# Stepwise changes to a minibinder against RPB7

The target was DNA-directed RNA polymerase II subunit RPB7.

Target sequence: MFYHISLEHEILLHPRYFGPMLSDTVRQMLFTEVEGTCTGKYGFVIAVTTIDDIGSGMVQPGRGFVLYPIKYKAIVFRPFKGEVLDAIVSQVNKIGLFCEIGPMQCFISRHVSRATGLGSRLFFLVF

Starting minibinder: GREEYREFMREEFEEMIEEARREGVSPKELEQARRVFERALRNAMELLAKAEFGSPEEERRTQAKLGAYILALAGGSPSFPFSAFFN

In silico complex, binder last:
């Protein structure tokens, strides 16, 4: 259900944000960019718990943006294999289903054939 | 600390349950919601106990985010009014 895992993310920082508050700016950008996102590998990122490393900045060609590699830990929601979840169908089309599980929005492709529906709700087996 | 968070979460959940009961949600569905809530809260408390936070503020932020998700997850049962947990 919930897992505490280590993750990596790259922050692209505009030069106007350089200054003594750089670490606070990078922290806020990280929260904004990763929390609430879903990856098929790690699931739904609920909350960043710690920032383990803000790497050396890499000045990018052109406009002087700096790329910061960030290592962090977060609590994620990931249904374990075989778990049956309640979902609300938000959209159905030829390639799959868009649905909501709690605050998480999900896409279920047609290749996931174990979903069953009751009106506007689905019960499905997580693979 | 974490005991206060657990008590807060249980109070929020009981308020949600009472509202759902007044809206006509069956006792069977309320019990299912409670089972989901307790399982989710137990898992969350175990993770929070092992986590190393950089500050008390970071811990409180994580608790708030995780708590909102737990309540939304418990309220997601077919008969539970969960629109209150989505934007």
């Amino acid at each position: 259900m919930f897992y505490h895992i280590s993750l990596e993310h790259e922050i692209l920082l505009h030069p106007r944000y350089f200054g003594p508050m750089l670490s606070d700016t990078v922290r806020q950008m990280l929260f904004t960019e990763v929390e609430g996102t879903c990856t098929g590998k790690y699931g739904f990122v609920i909350a960043v718990t710690t920032i383990d490393d803000i790497g050396s900045g890499m000045v990018q060609p052109g406009r002087g943006f700096v790329l910061y590699p960030i290592k962090y830990k977060a609590i994620v929601f990931r249904p374990f294999k075989g778990e049956v979840l309640d979902a609300i169908v938000s959209q159905v089309n030829k390639i799959g289903l868009f649905c909501e599980i709690g605050p998480m929005q999900c896409f279920i492709s047609r290749h996931v054939s174990r979903a069953t529906g009751l009106g506007s709700r689905l019960f499905f087996l997580v693979f | 600390g974490r005991e206060e968070y657990r008590e807060f979460m249980r109070e929020e959940f009981e308020e949600m349950i009472e509202e759902a009961r007044r809206e006509g949600v069956s006792p069977k569905e309320l019990e299912q919601a409670r089972r989901v809530f307790e399982r989710a809260l137990r898992n969350a408390m175990e993770l929070l106990a092992k986590a190393e936070f950089g500050s008390p503020e970071e811990e409180r932020r994580t608790q708030a985010k995780l708590g909102a998700y737990i309540l939304a997850l418990a309220g997601g049962s077919p008969s539970f009014p969960f629109s209150a947990f989505f934007n």

All structures and outcomes described here were computed predictions, and none was checked by experiment.

## Step 1: A40V

Binder Ala40, in helix 2, lay against target Phe2 and was changed to valine. The effect was a sharp reduction in predicted binding, and the starting design remained the incumbent. No reliable pose emerged, suggesting that there was too little room beside Phe2 for a branched side chain.

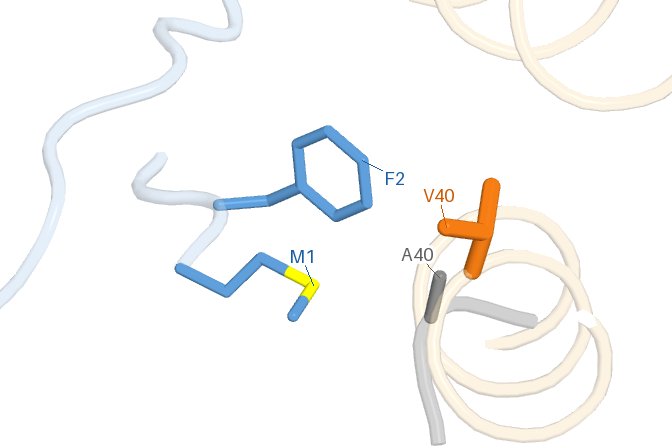
A40V laid onto the earlier pose near target Met1 and Phe2, with the old side chain gray, the new one orange and target residues blue. In every panel, a dashed line is a polar contact in that particular model; the text goes by what most predictions agree on, which may be fewer bonds.

## Step 2: Q32K+G76Q

Neither binder Gln32, in helix 2, nor Gly76, in a loop, had a steady target contact. The predicted affinity of Q32K+G76Q came out about even with the incumbent's, and neither change was kept. In a shifted pose, Lys32 stayed unengaged, while Gln76 met target Ile88 and Ile101 and hydrogen-bonded to the backbone of Glu100 and Gly102. These added contacts brought no evident net benefit.

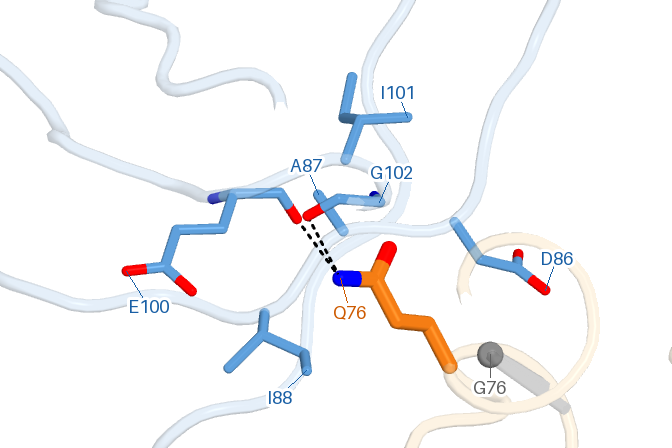
G76Q near target Ile88, Glu100, Ile101 and Gly102.

## Step 3: L47I+A72E

Binder Leu47, in helix 2, rested on target Phe2 and Tyr3, and binder Ala72, in helix 3, on target Pro103. Modelled in complex, L47I+A72E seemed to bind no differently and was set aside. The pose moved, but both positions kept their partners, and Ile47 also reached target His4 and Ile75. Binder Thr62 lost target Ala47, perhaps offsetting that gain.

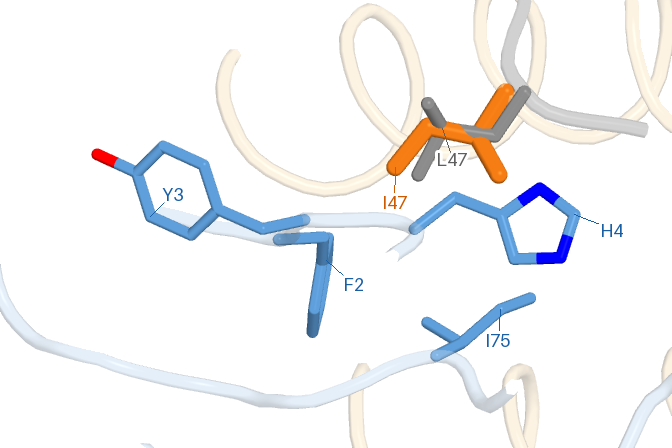
L47I among target Phe2, Tyr3, His4 and Ile75.

## Step 4: L47F+L66R

This step replaced binder Leu47 together with Leu66, which sat in helix 3 against target Phe2, Ile46 and Ile75. The pair appeared to leave predicted affinity far lower, with no dependable pose. Burying arginine's charge among nonpolar residues was a plausible cause, although the bulk of Phe47 could also have contributed.

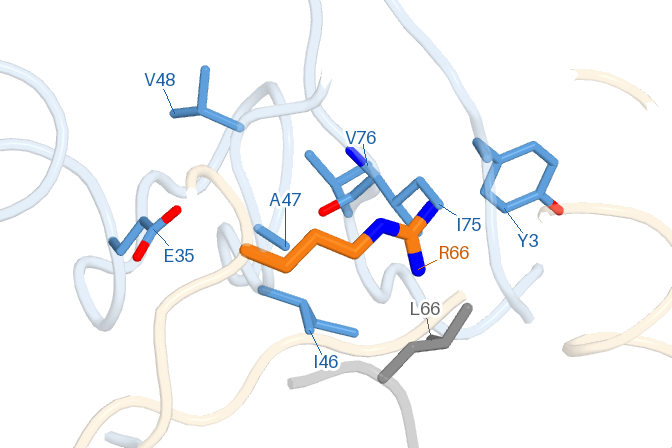
L66R laid onto the earlier pose near target Ile46, Ala47 and Ile75.

## Step 5: N43D+L66I

Binder Asn43, in helix 2, touched target Phe2 and hydrogen-bonded to its backbone; Leu66 met the same residue. In the prediction, N43D+L66I performed worse than the incumbent. The pose shifted, and Asp43 bonded to the backbone of target Met1 and Phe2, but Ile66 lacked the contact with target Ile46 and binder Ala40 left Phe2. Lost packing may have outweighed the gains, which included a salt bridge from binder Arg39 to target Glu83, but neither change was tested alone.

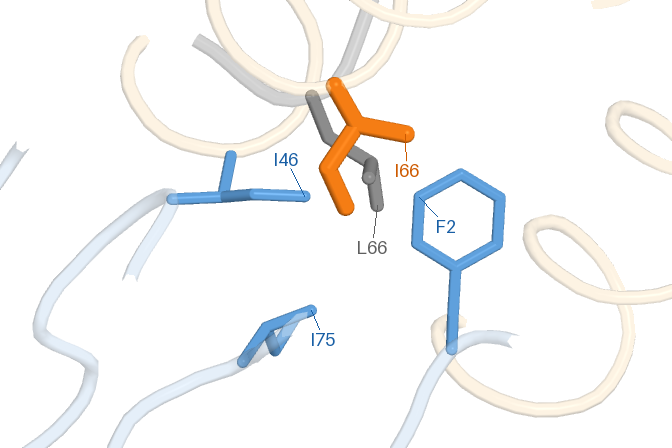
L66I beside target Phe2, Ile46 and Ile75.

## Step 6: F53N

Binder Phe53, a loop residue lying on target Thr49, became asparagine. In essence, this reduced predicted binding. The binder repositioned, and Asn53 only grazed target Thr49 and Thr50, probably because a small polar amide could not cover the surface the ring had covered.

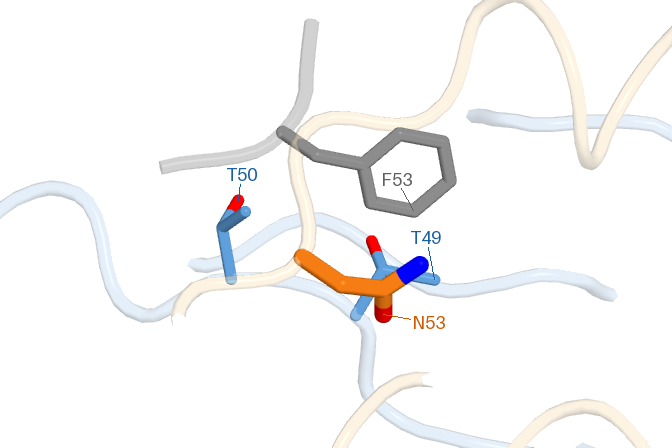
F53N beside target Thr49 and Thr50.

## Step 7: F86T

Binder Phe86, in a loop against target Pro103, became threonine. Set against the incumbent, computed affinity came out roughly level, and the change was not adopted. Thr86 found no lasting partner in the altered pose, which suggested that the ring's contact was dispensable.

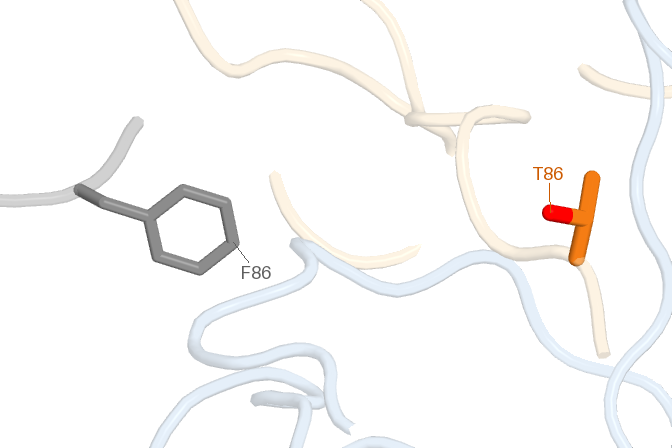
F86T with the old binder laid onto the new pose and no target residue close enough to draw.

## Step 8: R61K+F86T

Binder Arg61, in helix 3, lay along target Phe31 and formed a salt bridge with target Glu35. Its change to lysine, combined with F86T, gave a seemingly weaker binder in the model. The pose moved, Lys61 merely brushed both partners, Thr86 stayed free, and binder Ala40 lost target Phe2. Since F86T alone had been neutral, the likely cause was the loss of arginine's broad, flat guanidinium group, which suits both aromatic rings and carboxylates.

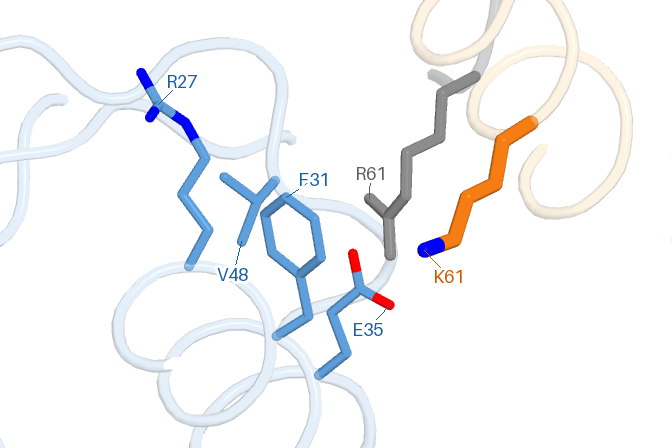
R61K near target Arg27, Phe31, Glu35 and Val48.

## Step 9: R61K+F86Y

R61K was next paired with tyrosine in place of binder Phe86, the neighbour of target Pro103. It seemed that the pair left predicted affinity lower. Neither new residue held a steady contact in the shifted pose, again suggesting that positive charge alone was insufficient at position 61, though the tyrosine's share was unresolved.

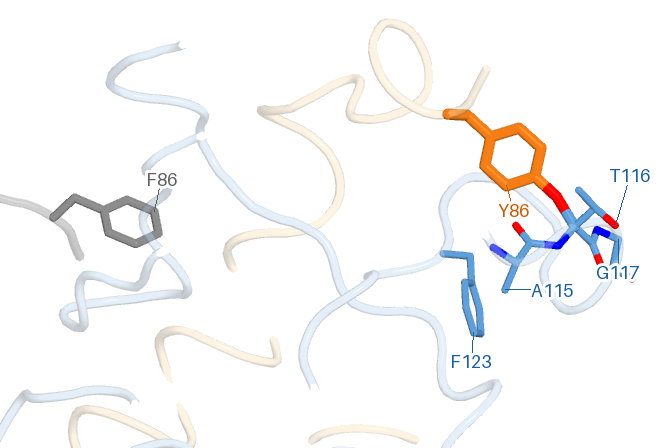
F86Y near target Ala115, Thr116, Gly117 and Phe123, with the old binder laid onto the new pose.

## Step 10: K65I

Binder Lys65, in helix 3, touched target Ala47 and Glu35 and formed a salt bridge with the latter. K65I was predicted to perform worse than the incumbent. Ile65 settled on target Ile46 and Ala47 as the pose moved, while binder Leu66 lost Ile46 and binder Ala40 lost target Phe2. The new nonpolar contact apparently could not repay the missing charge pair and disturbed packing.

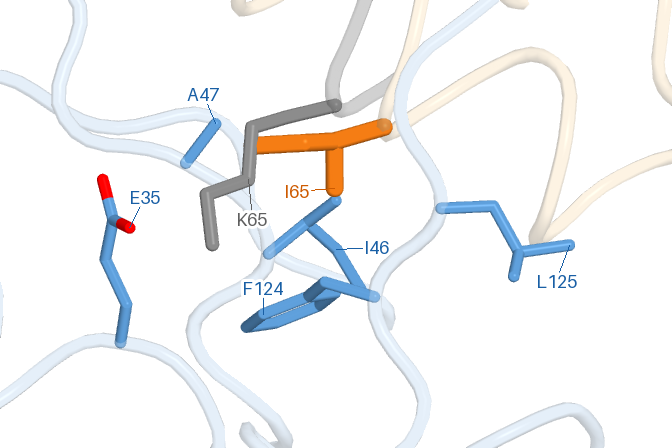
K65I near target Glu35, Ile46 and Ala47.

## Step 11: L66S+S77I

Binder Leu66 occupied the patch formed by target Phe2, Ile46 and Ile75, whereas binder Ser77, in a loop, had no regular partner. What L66S+S77I did was reduce predicted binding. No trustworthy pose was obtained; serine was plausibly too small and polar for the patch, but its effect could not be separated from that of Ile77.

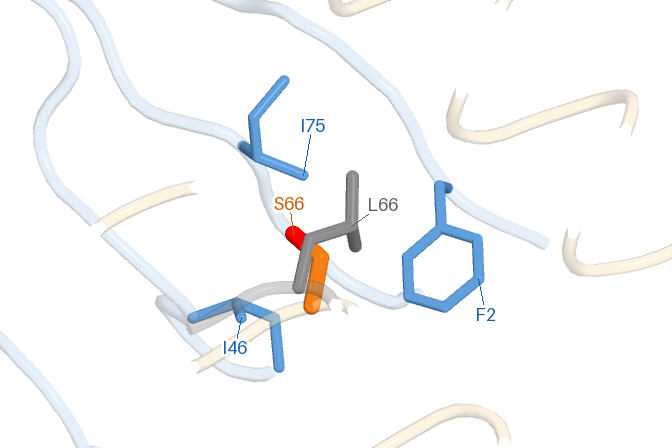
L66S with target Phe2, Ile46 and Ile75.

## Step 12: L66N+A72H

Binder Leu66 became asparagine, and Ala72, which touched target Pro103, became histidine. Predicted affinity came out far behind the incumbent's, and the binder could not be placed with confidence. An amide on the nonpolar patch, crowding at Pro103, or both could have been responsible.

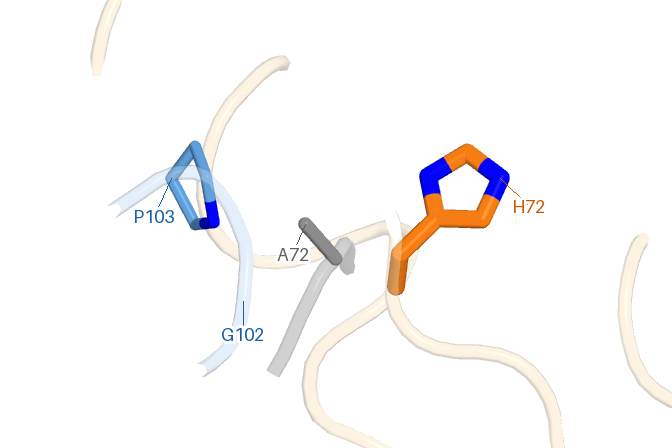
A72H laid onto the earlier pose beside target Gly102 and Pro103.

## Step 13: K65V

Binder Lys65, the partner of target Glu35 and Ala47, was changed to valine. Modelled with the target, the variant appeared a much weaker binder and had no reliable pose. Like isoleucine, valine could not form the salt bridge, and its shorter side chain presumably offered less packing in return.

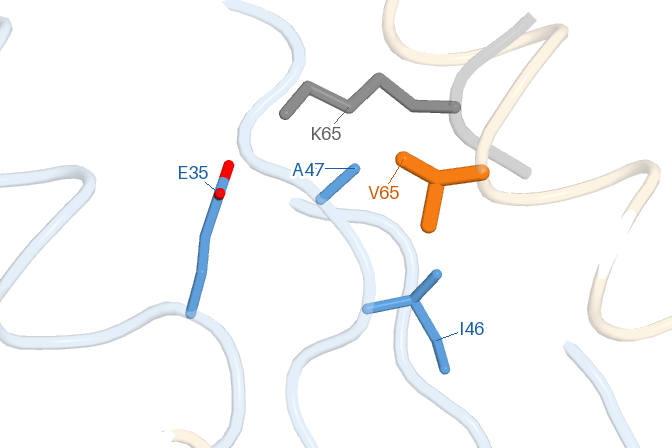
K65V with target Glu35, Ile46 and Ala47.

## Step 14: F53H

Histidine replaced binder Phe53 over target Thr49. This seemed to leave computed affinity lower. His53 still lay on Thr49 in a shifted pose, so the contacts did not explain the decline. Taken with F53N, it suggested a preference for a large nonpolar side chain.

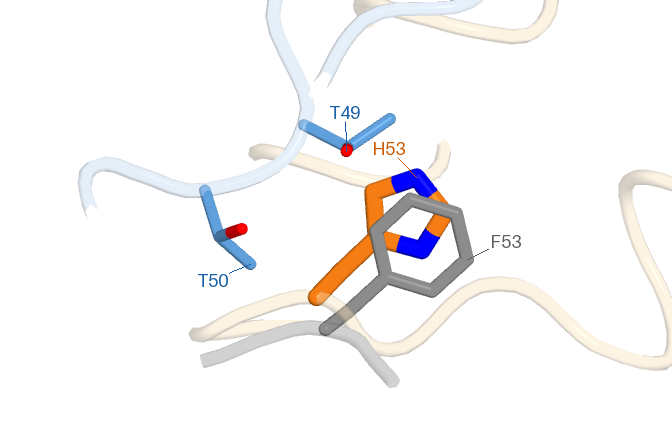
F53H beside target Thr49 and Thr50.

## Step 15: R39F+L48Y

In helix 2, binder Arg39 leaned on target Met1, and binder Leu48 scarcely reached target Ile75. R39F+L48Y performed far worse than the incumbent in the prediction. Without a credible pose, neither the lost charge nor the added aromatic bulk could be singled out.

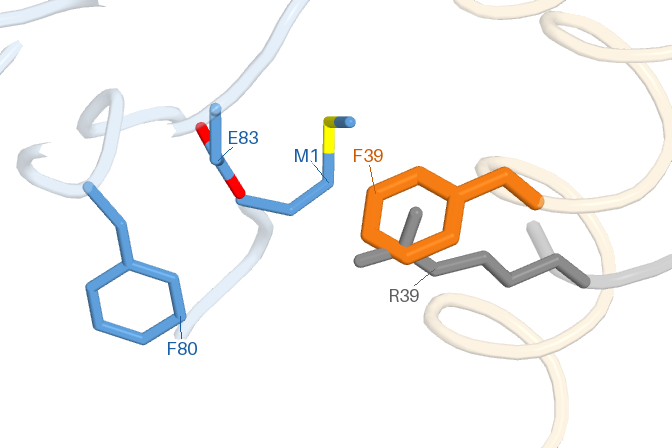
R39F near target Met1, Phe80 and Glu83.

## Step 16: Y69F

Binder Tyr69, in helix 3, nestled among target Phe2, Phe44, Ile46 and Phe77. Removing its hydroxyl through Y69F boosted predicted binding, and the variant became the incumbent. Phe69 kept those partners and added target Pro103. As the pose adjusted, binder Arg39 formed a salt bridge with target Glu83, and binder Phe86 met target Phe127. This hydrophobic pocket probably favored a ring with no polar group to bury.

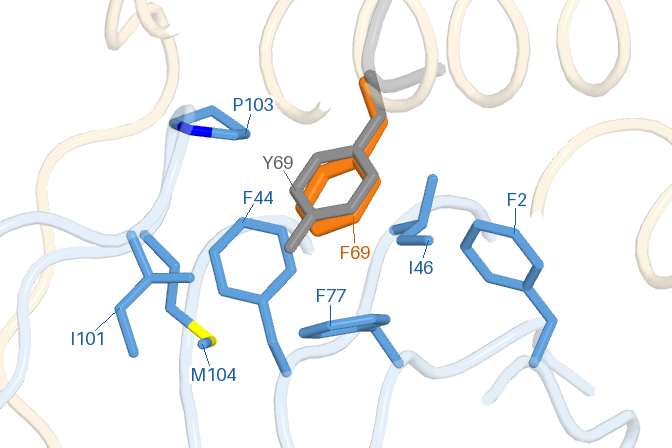
Y69F among target Phe2, Phe44, Ile46, Phe77 and Pro103.

## Step 17: A33H+V36T

Binder Ala33 and Val36, both in helix 2, had no persistent target contacts. The predicted affinity of A33H+V36T came out ahead of the Y69F incumbent, and both changes were carried forward. His33 only skimmed target Asp86 and Thr36 remained unengaged, while binder Thr62 and Phe86 lost their packing against target Ala47 and Phe127, respectively. The contacts did not account for the gain.

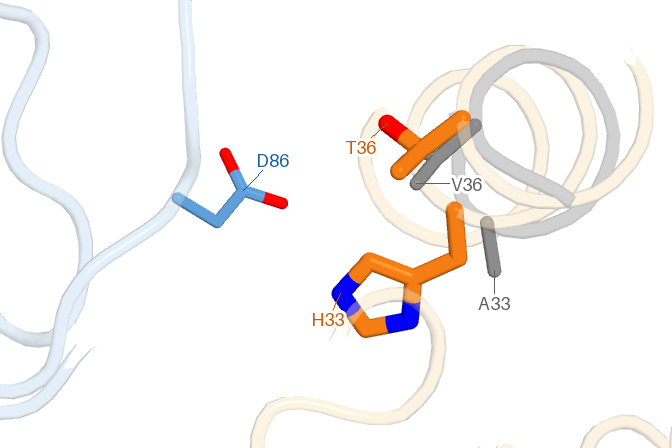
A33H+V36T with target Asp86.

## Step 18: Q32R+T62V

Binder Gln32 now lightly touched target Asp86, and binder Thr62, in helix 3, grazed target Ala47, Val48, Thr49 and Ile75. Modelled in complex, Q32R+T62V seemed a stronger binder and became the incumbent. Arg32 formed a salt bridge with Asp86 and lay against target Phe124, while Val62 fitted onto Ala47 and Thr49. Binder Arg61 gained a hydrogen bond to the backbone of target Val48, though it also approached the like charge of target Arg27. Either the new charge pair or the closer nonpolar fit could have supplied the benefit.

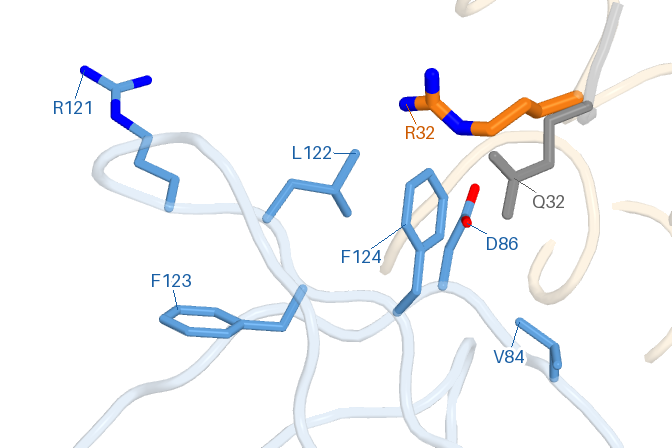
Q32R near target Val84, Asp86 and Phe124.

## Step 19: L66M

Binder Leu66, still against target Phe2, Ile46 and Ile75, became methionine. The variant was predicted to perform worse than the incumbent and was dropped. In the shifted pose, Met66 lost Ile46 and binder Leu73 lost target Met1, despite gains elsewhere along helix 3. Ile66 had also missed Ile46, suggesting that leucine's shape mattered as well as its hydrophobicity.

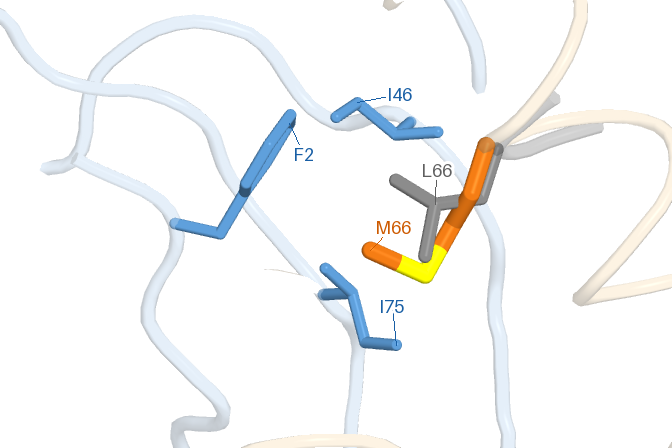
L66M beside target Phe2, Ile46 and Ile75.

## Q32R+A33H+V36T+T62V+Y69F

The best design combined the changes from steps 16, 17 and 18. It had a confidently modelled interface and was predicted to bind far better than the starting design.

Final minibinder: GREEYREFMREEFEEMIEEARREGVSPKELERHRRTFERALRNAMELLAKAEFGSPEEERRVQAKLGAFILALAGGSPSFPFSAFFN

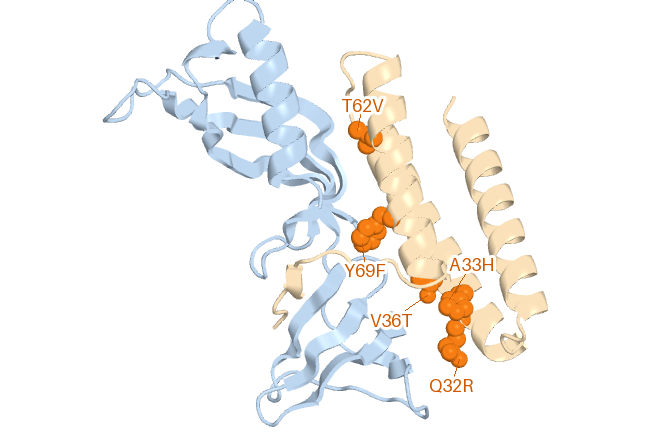
The whole final complex, with the target pale blue, the binder pale orange and the side chains that differ from the start as orange spheres.

The predictions favored a closely fitted nonpolar core around target Phe2 and the strand residues Phe44, Ile46, Ile75 and Phe77. On the binder, this meant a small alanine at position 40, leucine at 66 and phenylalanine at 69. Outside the core, phenylalanine at binder position 53 was preferred over target Thr49.

They also favored long, positively charged side chains facing the target's acidic residues: binder Arg61 and Lys65 at target Glu35, and binder Arg32 at target Asp86. Arg32 was supported only jointly with binder Val62, just as His33 was only with Thr36. Binder positions 47, 72, 76 and 86 tolerated certain changes without net gain.

The predictions argued against extra bulk at binder position 40, polar replacements at 53, lysine at 61 and branched nonpolar residues at 65. They also argued against replacing Leu66, since every variant that did so fell behind, even when the substitute was hydrophobic.